Arg47 is the most distinctive residue of this site: a long, positively charged side chain on a helix, set among small and greasy neighbors. Around it on the target lie Ala50, Ala51, Leu54, Ala66, Ala69, Val70 and Leu73, with Lys55, Tyr59, Glu63 and Glu74 adding charge and an aromatic ring. A binder here has to satisfy both characters at once, oily surface and scattered charge. The target is the rodent myosin chaperone Unc-45 A, a protein that helps myosin fold, and the sequence used may be only one domain of it.

Target sequence: MTASSAEQLRKEGNELFKCGDYEGALTAYTQALDLGATPQDRAVLHRNRAACHLKLEEYEKAETEASKAVLTLETGVPSPTSV

The binder is a 72-residue minibinder whose helices 1 and 3 supply the residues discussed below.

Starting binder sequence: EEEDEFKELEALEEEADSGSQRRRYRRMIRSARRMLRRYRAENPDASAEQIRQKAQLLLLKILIMLAKMLAQ

Folding the sequences together gives this model.
Amino acid sequence: MTASSAEQLRKEGNELFKCGDYEGALTAYTQALDLGATPQDRAVLHRNRAACHLKLEEYEKAETEASKAVLTLETGVPSPTSV
Amino acid sequence: EEEDEFKELEALEEEADSGSQRRRYRRMIRSARRMLRRYRAENPDASAEQIRQKAQLLLLKILIMLAKMLAQ
Repeated sequence: MTASSAEQLRKEGNELFKCGDYEGALTAYTQALDLGATPQDRAVLHRNRAACHLKLEEYEKAETEASKAVLTLETGVPSPTSV
Repeated sequence: EEEDEFKELEALEEEADSGSQRRRYRRMIRSARRMLRRYRAENPDASAEQIRQKAQLLLLKILIMLAKMLAQ
């Protein structure tokens, strides 16, 4: 699995999001994170996961994911994926 | 470039539960755009990546605020 594969998963997540399948999108973004993205790409993935959680009315999880994205960009250190 | 980042935030506008929340969200986005324009004016030597990173930080802070509003 390569960065190209992570990009494909991100794009698939975006399409699922547009279709209203927020849990499917969340899974795709999580798989992209597991492939080891750069801090910049990881921040985008955490942002997208936060958006999924907002749609699912999981607002505390959305806040947590958005905070992870900020931390990733401000420190350059990958945040652990959490459930 | 930075417009693409704000486009994704604008797509999240529908997350707001009420018209007043949507208006507050739109104001936050406008404020973030102003801050980004100021950053670019104050940092003419900033790279495209630095500008994109600043825009992402601003967008993320808005998302955190939106999530906090909706969690109440």

Nobody has measured binding here; every structure and every effect described is the output of a structure prediction model. Each design is compared with the parent sequence, meaning the best design so far, and replaces it only if it is predicted to be better.

The first design carries two mutations in helix 3, Leu63Ile and Lys68Arg. The starting binder has no confidently predicted pose, so what the old residues touched is unknown. The pair is computed to be favorable, and this design becomes the parent sequence. Ile63 now rests against the target's Arg47 and Ala66, while Arg68 lies along Glu63 and forms a salt bridge with it. Opposite charges probably help at position 68, though the two mutations are not separated.

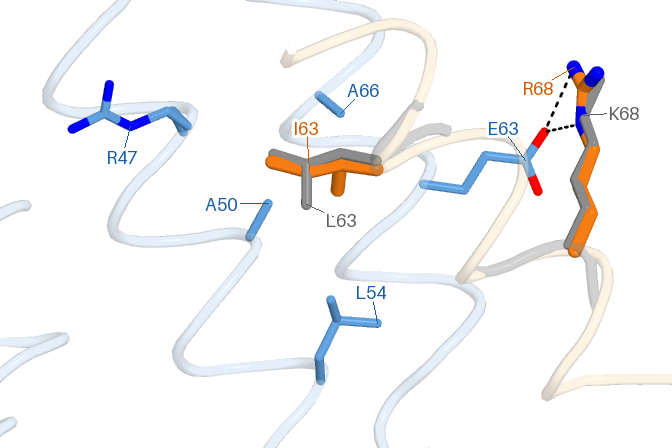
Close-up of Leu63Ile and Lys68Arg, with the old side chains gray, the new ones orange and the target's Arg47, Ala50, Leu54, Glu63 and Ala66 blue. These views use one predicted model apiece and draw its polar contacts as dashes; the text follows the consensus of the predictions, so the two can differ.

The next design combines Leu57Val and Ile64Ser, also in helix 3. In the parent, Leu57 packs against the target's Val70 and Leu73, and Ile64 against Glu63 and Ala66. The pair is computed to be strongly unfavorable, and the parent stays. The model no longer places the binder with confidence, so no new contacts can be read. A likely reason is lost greasy surface, since valine is smaller than leucine and serine is both small and polar.

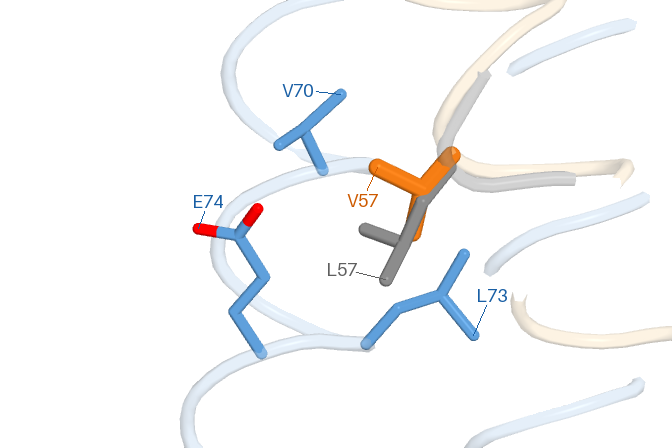
Close-up of Leu57Val beside the target's Val70, Leu73 and Glu74.

Two more helix 3 residues change in the design with Ile63Val and Leu70Val. Ile63 covers Arg47 and Ala66, and Leu70 sits against the ring of the target's Tyr59. Together the mutations are computed to be strongly unfavorable, and the parent is kept. Again the predicted pose is lost. Both replacements shorten a nonpolar side chain, which may leave the contacts underfilled, but the design cannot say which one matters more.

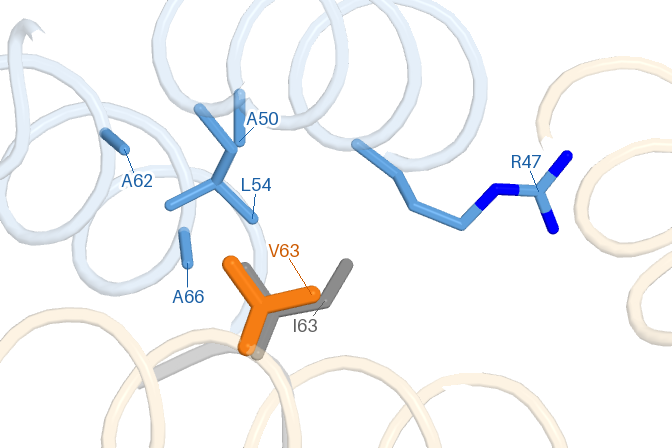
Close-up of Ile63Val near the target's Arg47, Ala50, Leu54, Ala62 and Ala66.

Attention moves to helix 1 with Glu15Thr, joined by Gln50Glu in helix 3. Glu15 packs on the target's Lys55 and forms a salt bridge with it; Gln50 has no steady contact with the target. This design is computed to be favorable and becomes the new parent. Thr15 gives up the salt bridge and leans on Leu54 instead, while Glu50 still touches nothing steadily. Threonine's methyl group may suit the greasy Leu54 better than a charge does.

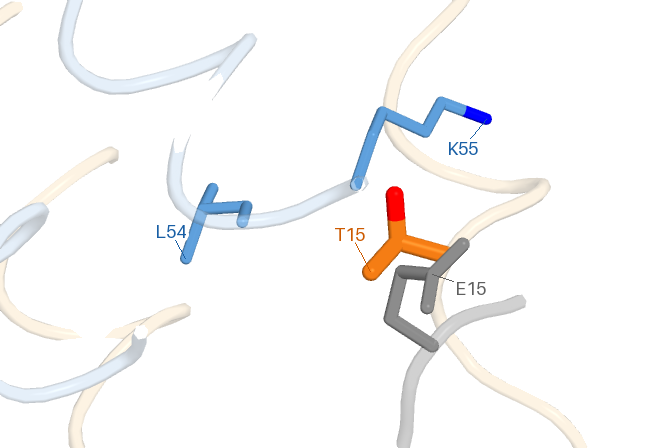
Close-up of Glu15Thr with the target's Leu54 and Lys55.

Arg68Ala and Leu70Ala come next, both in helix 3. Arg68 holds its salt bridge with the target's Glu63, and Leu70 packs on Tyr59. The double mutation is computed to be strongly unfavorable, so the parent stands. No confident pose remains to inspect. Alanine offers neither the charge that answers Glu63 nor the bulk that covers Tyr59, and either loss could contribute.

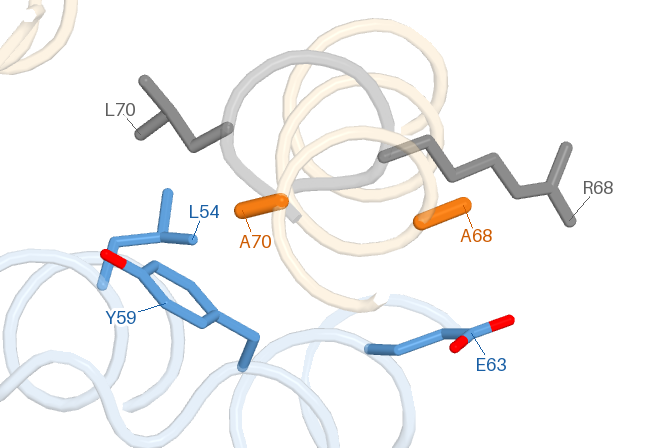
Close-up of Leu70Ala and Arg68Ala facing the target's Leu54, Tyr59 and Glu63.

Larger aromatic side chains enter with Leu12Phe in helix 1 and Ala67Trp in helix 3. Leu12 nestles against the target's Ala51, and Ala67 against Glu63. The effect is computed to be strongly unfavorable, and the parent is unchanged. The pose becomes uncertain. Bulk is the plausible problem, because both rings are much larger than the side chains they replace.

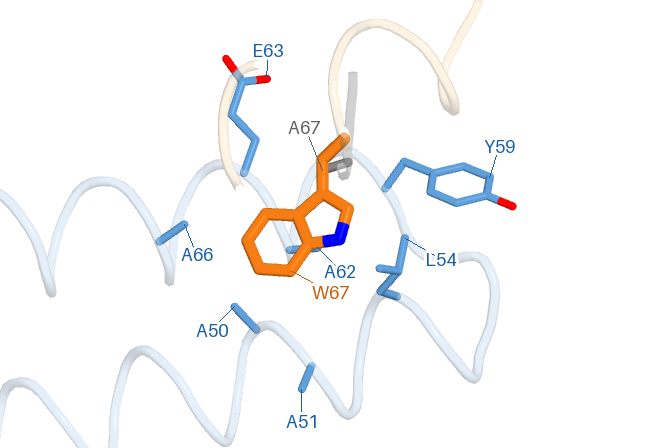
Close-up of Ala67Trp among the target's Ala50, Ala51, Leu54, Tyr59, Ala62, Glu63 and Ala66.

A triple design has Glu5Phe in helix 1, with Glu49Asp and Gln56Ala in helix 3. Glu5 lies against the target's Arg47, Glu49 only grazes Gln40, and Gln56 hydrogen-bonds to Arg47. The combination is computed to be unfavorable, and the parent remains. Phe5 still covers Arg47, but Asp49 has no steady contact and Ala56 merely brushes Leu73. Elsewhere, Leu12 shifts from Ala51 to Leu54, Glu14 loses a salt bridge with Lys55, and Ile63 leaves Arg47. Losing polar partners for Arg47 probably contributes.

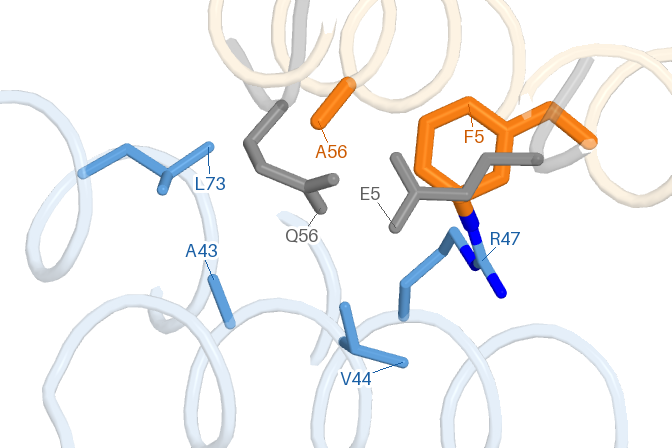
Close-up of Glu5Phe and Gln56Ala around the target's Ala43, Val44, Arg47 and Leu73.

Position 5 changes again in a design with Glu5Trp and Leu70Val. The parent's Glu5 rests on Arg47 and its Leu70 on Tyr59. This pairing is computed to be strongly unfavorable, so nothing is carried forward. The model offers no reliable pose. Tryptophan removes a negative charge beside Arg47 and valine reduces the cover over Tyr59; the two effects cannot be told apart.

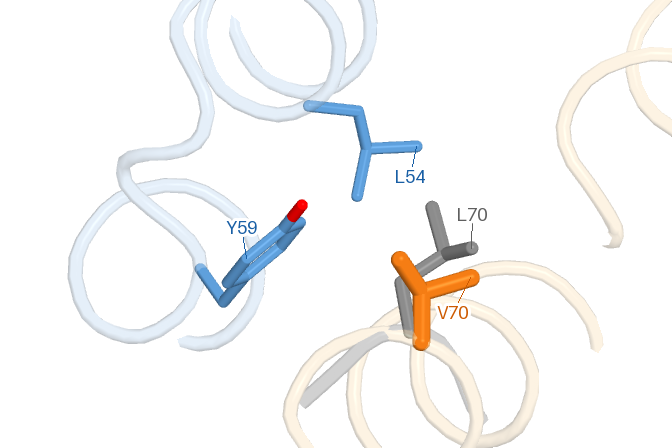
Close-up of Leu70Val with the target's Leu54 and Tyr59.

Gentler replacements follow in helix 3: Gln53Asn and Leu70Met. The side chain of Gln53 hydrogen-bonds to the backbone of the target's Leu73, and Leu70 packs on Tyr59. The design is computed to be unfavorable, though less severely than the last, and the parent is retained. Asn53 only skims Gln40 and Leu73, whereas Met70 keeps its place on Tyr59. Leu12 gains contact with Lys55, and Leu59 drops its contact with Arg47. Asparagine's shorter side chain may account for the missing hydrogen bond.

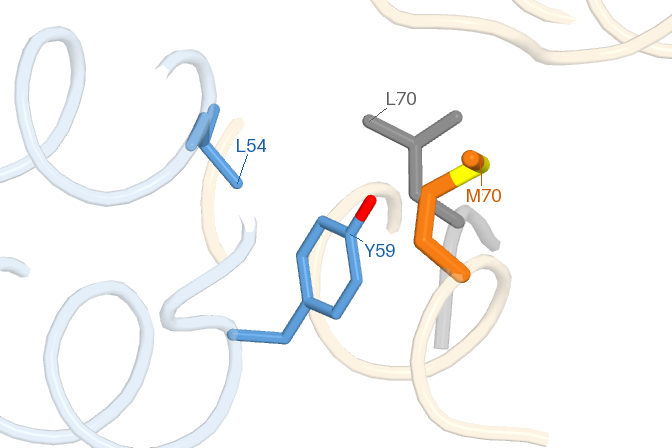
Close-up of Leu70Met with the target's Leu54 and Tyr59.

Three mutations meet in the design with Leu12Phe, Gln56Leu and Ile63Arg. Leu12 touches the target's Ala51, Gln56 hydrogen-bonds to Arg47, and Ile63 covers Arg47 and Ala66. The trio is computed to be strongly unfavorable, leaving the parent as it was. No trustworthy contacts emerge. Arg63 would put a positive charge near the positive Arg47, a probable source of repulsion, but the other two changes may also count.

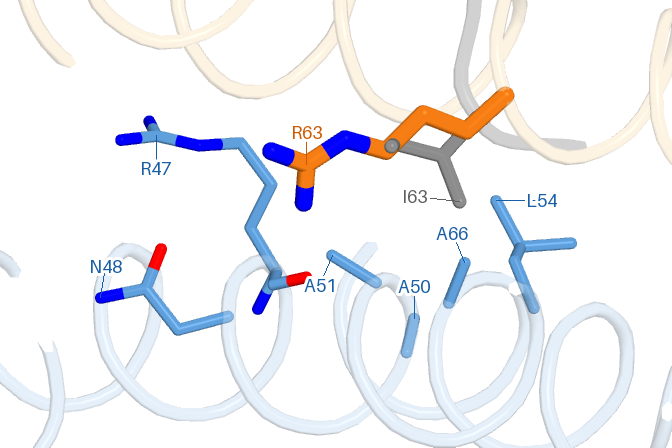
Close-up of Ile63Arg, laid onto the earlier design's pose, with the target's Arg47, Asn48, Ala50, Ala51, Leu54 and Ala66.

Another helix 3 trio is Gln53Leu, Ala55Thr and Leu60Ser. Gln53 hydrogen-bonds through its side chain to the backbone of Leu73, Ala55 has no steady contact, and Leu60 packs on the target's Arg47, Ala66, Ala69 and Val70. The set is computed to be favorable and is carried forward. Leu53 now packs on Leu73, an oily side chain meeting another, which may be part of the gain. Thr55 still touches nothing steadily, and Ser60 only lightly touches its old neighbors. Gln56 gains Leu73, Lys61 gains Val70 and Ala67 gains Ala62, while Glu5 and Glu8 lose contacts with Arg47. The contacts do not show which mutation helps.

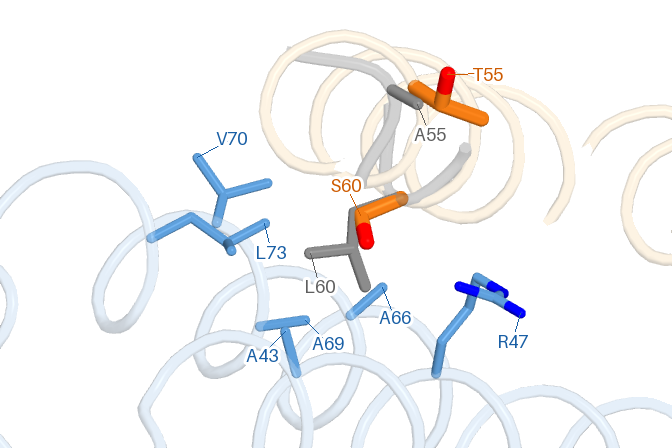
Close-up of Leu60Ser and Ala55Thr near the target's Ala43, Arg47, Ala66, Ala69, Val70 and Leu73.

Next, Glu14Ala in helix 1 is paired with Arg52Tyr in helix 3. Glu14 forms a salt bridge with the target's Lys55, and Arg52 packs on Gln40. The design is computed to be unfavorable, and the parent holds. Ala14 makes no steady contact, and Tyr52 just reaches Val44. The vanished charge pair with Lys55 is a reasonable suspect, although the change at position 52 also loses contact.

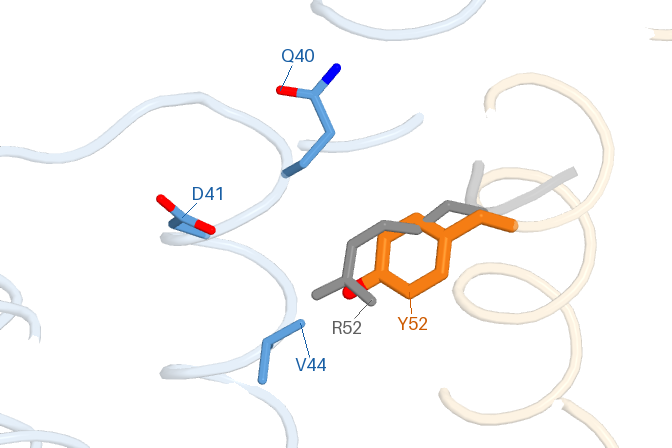
Close-up of Arg52Tyr with the target's Gln40, Asp41 and Val44.

The design with Leu12Met and Leu59Glu alters one residue in each of helices 1 and 3. Leu12 packs on Ala51, and Leu59 on Arg47. It is computed to be strongly unfavorable, and the parent is kept. Yet Met12 touches both Ala51 and Leu54, and Glu59 forms a salt bridge with Arg47. Glu8 also pairs with Arg47, Thr15 hydrogen-bonds to Lys55 and Ile63 reaches Leu54. Against these gains, Glu14 loses its salt bridge with Lys55 and Gln56 its hydrogen bond to Arg47. The contacts alone do not explain so large a penalty.

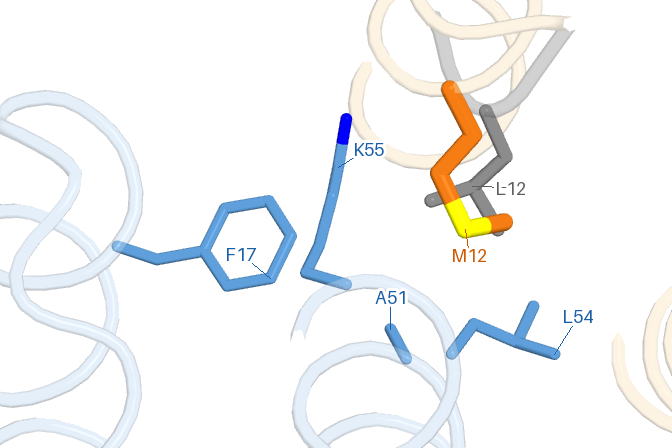
Close-up of Leu12Met with the target's Phe17, Ala51, Leu54 and Lys55.

Glu14Asp is then combined with Met65Arg. Glu14 holds its salt bridge with Lys55, and Met65, in helix 3, has no steady contact with the target. This design is computed to be favorable and becomes the parent. Asp14 preserves the salt bridge, and Arg65 remains without a steady partner. Lys61 of the binder gains a salt bridge with the target's Glu74. That added charge pair may help, but the contacts do not reveal which mutation brings it about.

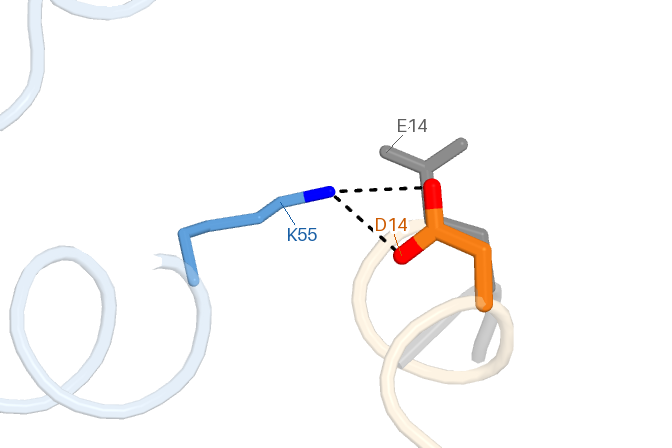
Close-up of Glu14Asp with the target's Lys55.

A quieter pair is Glu1Ser, in the loop at the start of the chain, and Ile64Val in helix 3. Glu1 has no steady target contact, while Ile64 packs on Ala66 and Ser67. The pair is computed to be essentially neutral, so the parent sequence stays. Ser1 remains out of contact, and Val64 keeps Ala66 but loses Ser67. Valine is still nonpolar, which may be why so little changes.

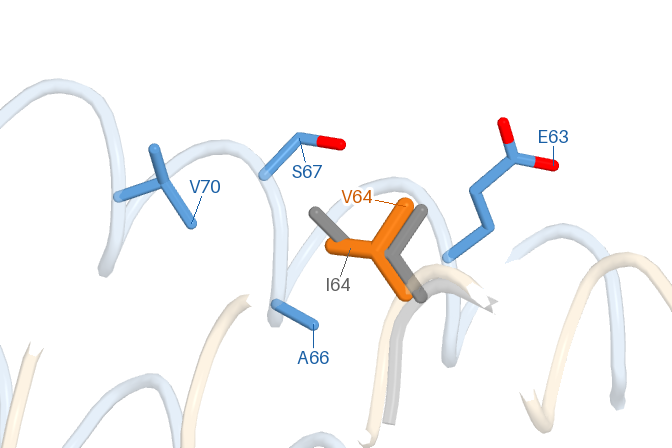
Close-up of Ile64Val with the target's Glu63, Ala66, Ser67 and Val70.

Near the end of helix 3, a design carries Leu66Ile and Leu70Glu. Leu66 packs on the target's Leu54, and Leu70 on Tyr59. The result is computed to be strongly unfavorable, and the parent is unchanged. Ile66 and Glu70 keep those same neighbors. Glu8 gains a salt bridge with Arg47 and Ile63 gains Ala50, but Asp14 loses its salt bridge with Lys55, Thr15 leaves Leu54, and the binder's own Asp17 and Glu57 come close with like charges. A charged group is probably a poor replacement for leucine against the ring of Tyr59.

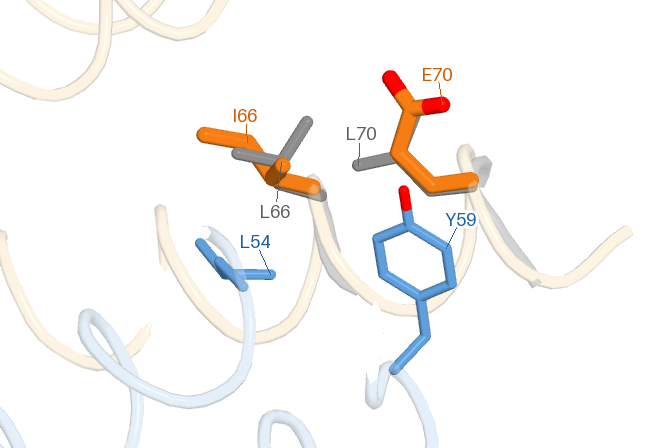
Close-up of Leu70Glu and Leu66Ile with the target's Leu54 and Tyr59.

Ala67Arg, Leu70Val and Ala71Thr change the same stretch of helix. Ala67 packs on Ala62 and Glu63, Leu70 on Tyr59, and Ala71 just meets Tyr59. The trio is computed to be strongly unfavorable, and none of it is carried forward. With the pose no longer confident, the contacts are unknown. Arginine could in principle attract Glu63, but its size where alanine fits may outweigh that.

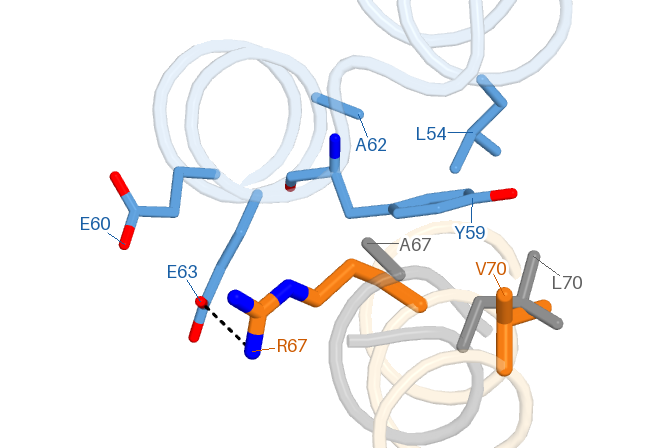
Close-up of Ala67Arg and Leu70Val with the target's Leu54, Tyr59, Glu60, Ala62 and Glu63.

The next trio is Leu53Ile, Ala67Gly and Leu70Pro. Leu53 packs on Leu73, Ala67 on Ala62 and Glu63, and Leu70 on Tyr59. Together they are computed to be strongly unfavorable, so the parent survives. Ile53 only skims Gln40 and Leu73, Gly67 lightly touches Leu54, Tyr59 and Glu63, and Pro70 has no steady contact. Ile63 gains Ala50 and Leu54, but Asp14 loses its salt bridge with Lys55. Proline tends to disrupt helices, a likely though not isolated cause.

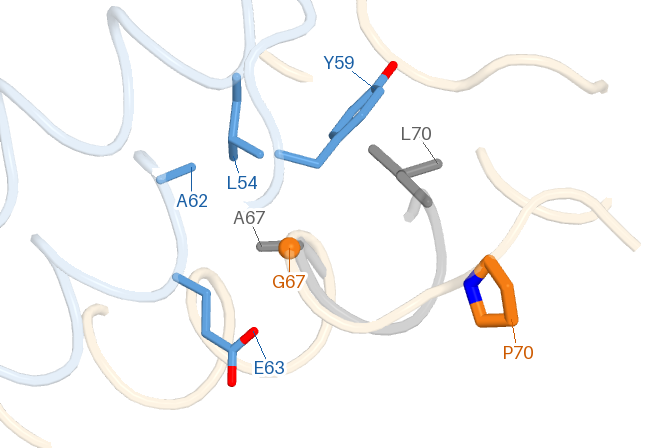
Close-up of Ala67Gly and Leu70Pro with the target's Leu54, Tyr59, Ala62 and Glu63.

The last design has Asp14Glu in helix 1, with Leu57Ile and Ser60Ile in helix 3. Asp14 forms a salt bridge with Lys55, Leu57 packs on Val70, Leu73 and Glu74, and Ser60 lightly touches Arg47, Ala66, Ala69 and Val70. The set is computed to be strongly unfavorable, and the parent remains. Without a confident pose, the cause stays open; the greater bulk of isoleucine at position 60 is one possibility.

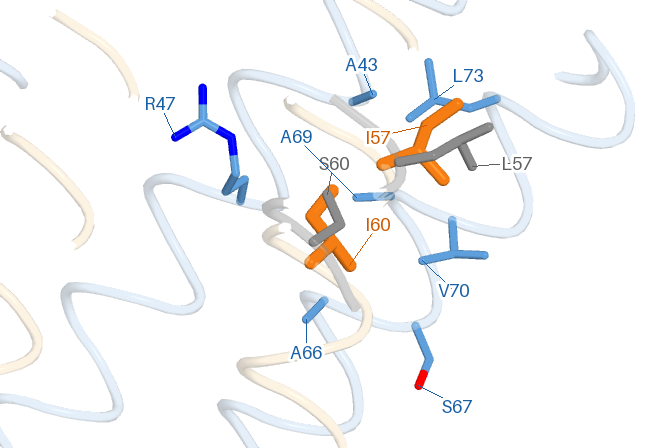
Close-up of Leu57Ile and Ser60Ile, laid onto the earlier design's pose, with the target's Ala43, Arg47, Ala66, Ser67, Ala69, Val70 and Leu73.

The overall best is therefore the design that introduced Glu14Asp and Met65Arg, on top of the mutations already carried forward. It is computed to be far better than the starting binder, with a confidently predicted interface.

Final binder sequence: EEEDEFKELEALEDTADSGSQRRRYRRMIRSARRMLRRYRAENPDASAEEIRLKTQLLLSKIIIRLARMLAQ

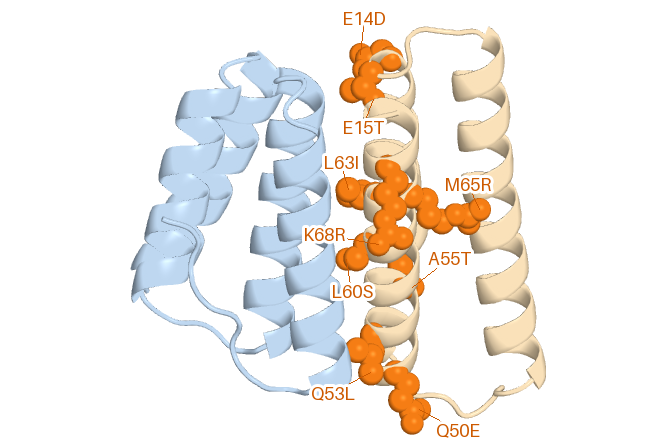
The whole final complex, with the target pale blue, the binder pale orange and the side chains that differ from the start shown as orange spheres.

What the predictions favor is a nonpolar face on helix 3, framed by charges that answer the target's own. Leu57 covers Val70 and Leu73, Ile63 covers Arg47 and Ala66, Ile64 lies on Ala66, Leu66 on Leu54 and Leu70 on Tyr59. Leucine at 70 looks the least replaceable: valine, alanine, methionine, glutamate and proline all appear in unfavorable designs, though always with other mutations. Valine and isoleucine at 57 share that pattern. Position 64 seems to tolerate valine, but serine there belongs to an unfavorable pair. At 53, leucine against Leu73 appears in a favorable set, while asparagine and isoleucine do not.

Charge matters at the edges. An acid at position 14 suits Lys55, Arg68 suits Glu63, and Lys61 can pair with Glu74. Arg47 is best met by a mixture: Glu5 and Gln56 for its polar end, Leu59 and Ile63 for its greasy length. Small residues also have their place. Alanine at 67 fits beside Ala62 and Glu63, where designs with tryptophan, arginine or glycine all fare badly, and serine at 60 is acceptable despite its light contact.

The things to avoid are large rings at 12, a positive charge at 63 facing Arg47, and polar, charged or helix-breaking residues over Tyr59. Because almost every lesson comes from mutations made together, each is a well-founded guess to test singly, not a settled rule.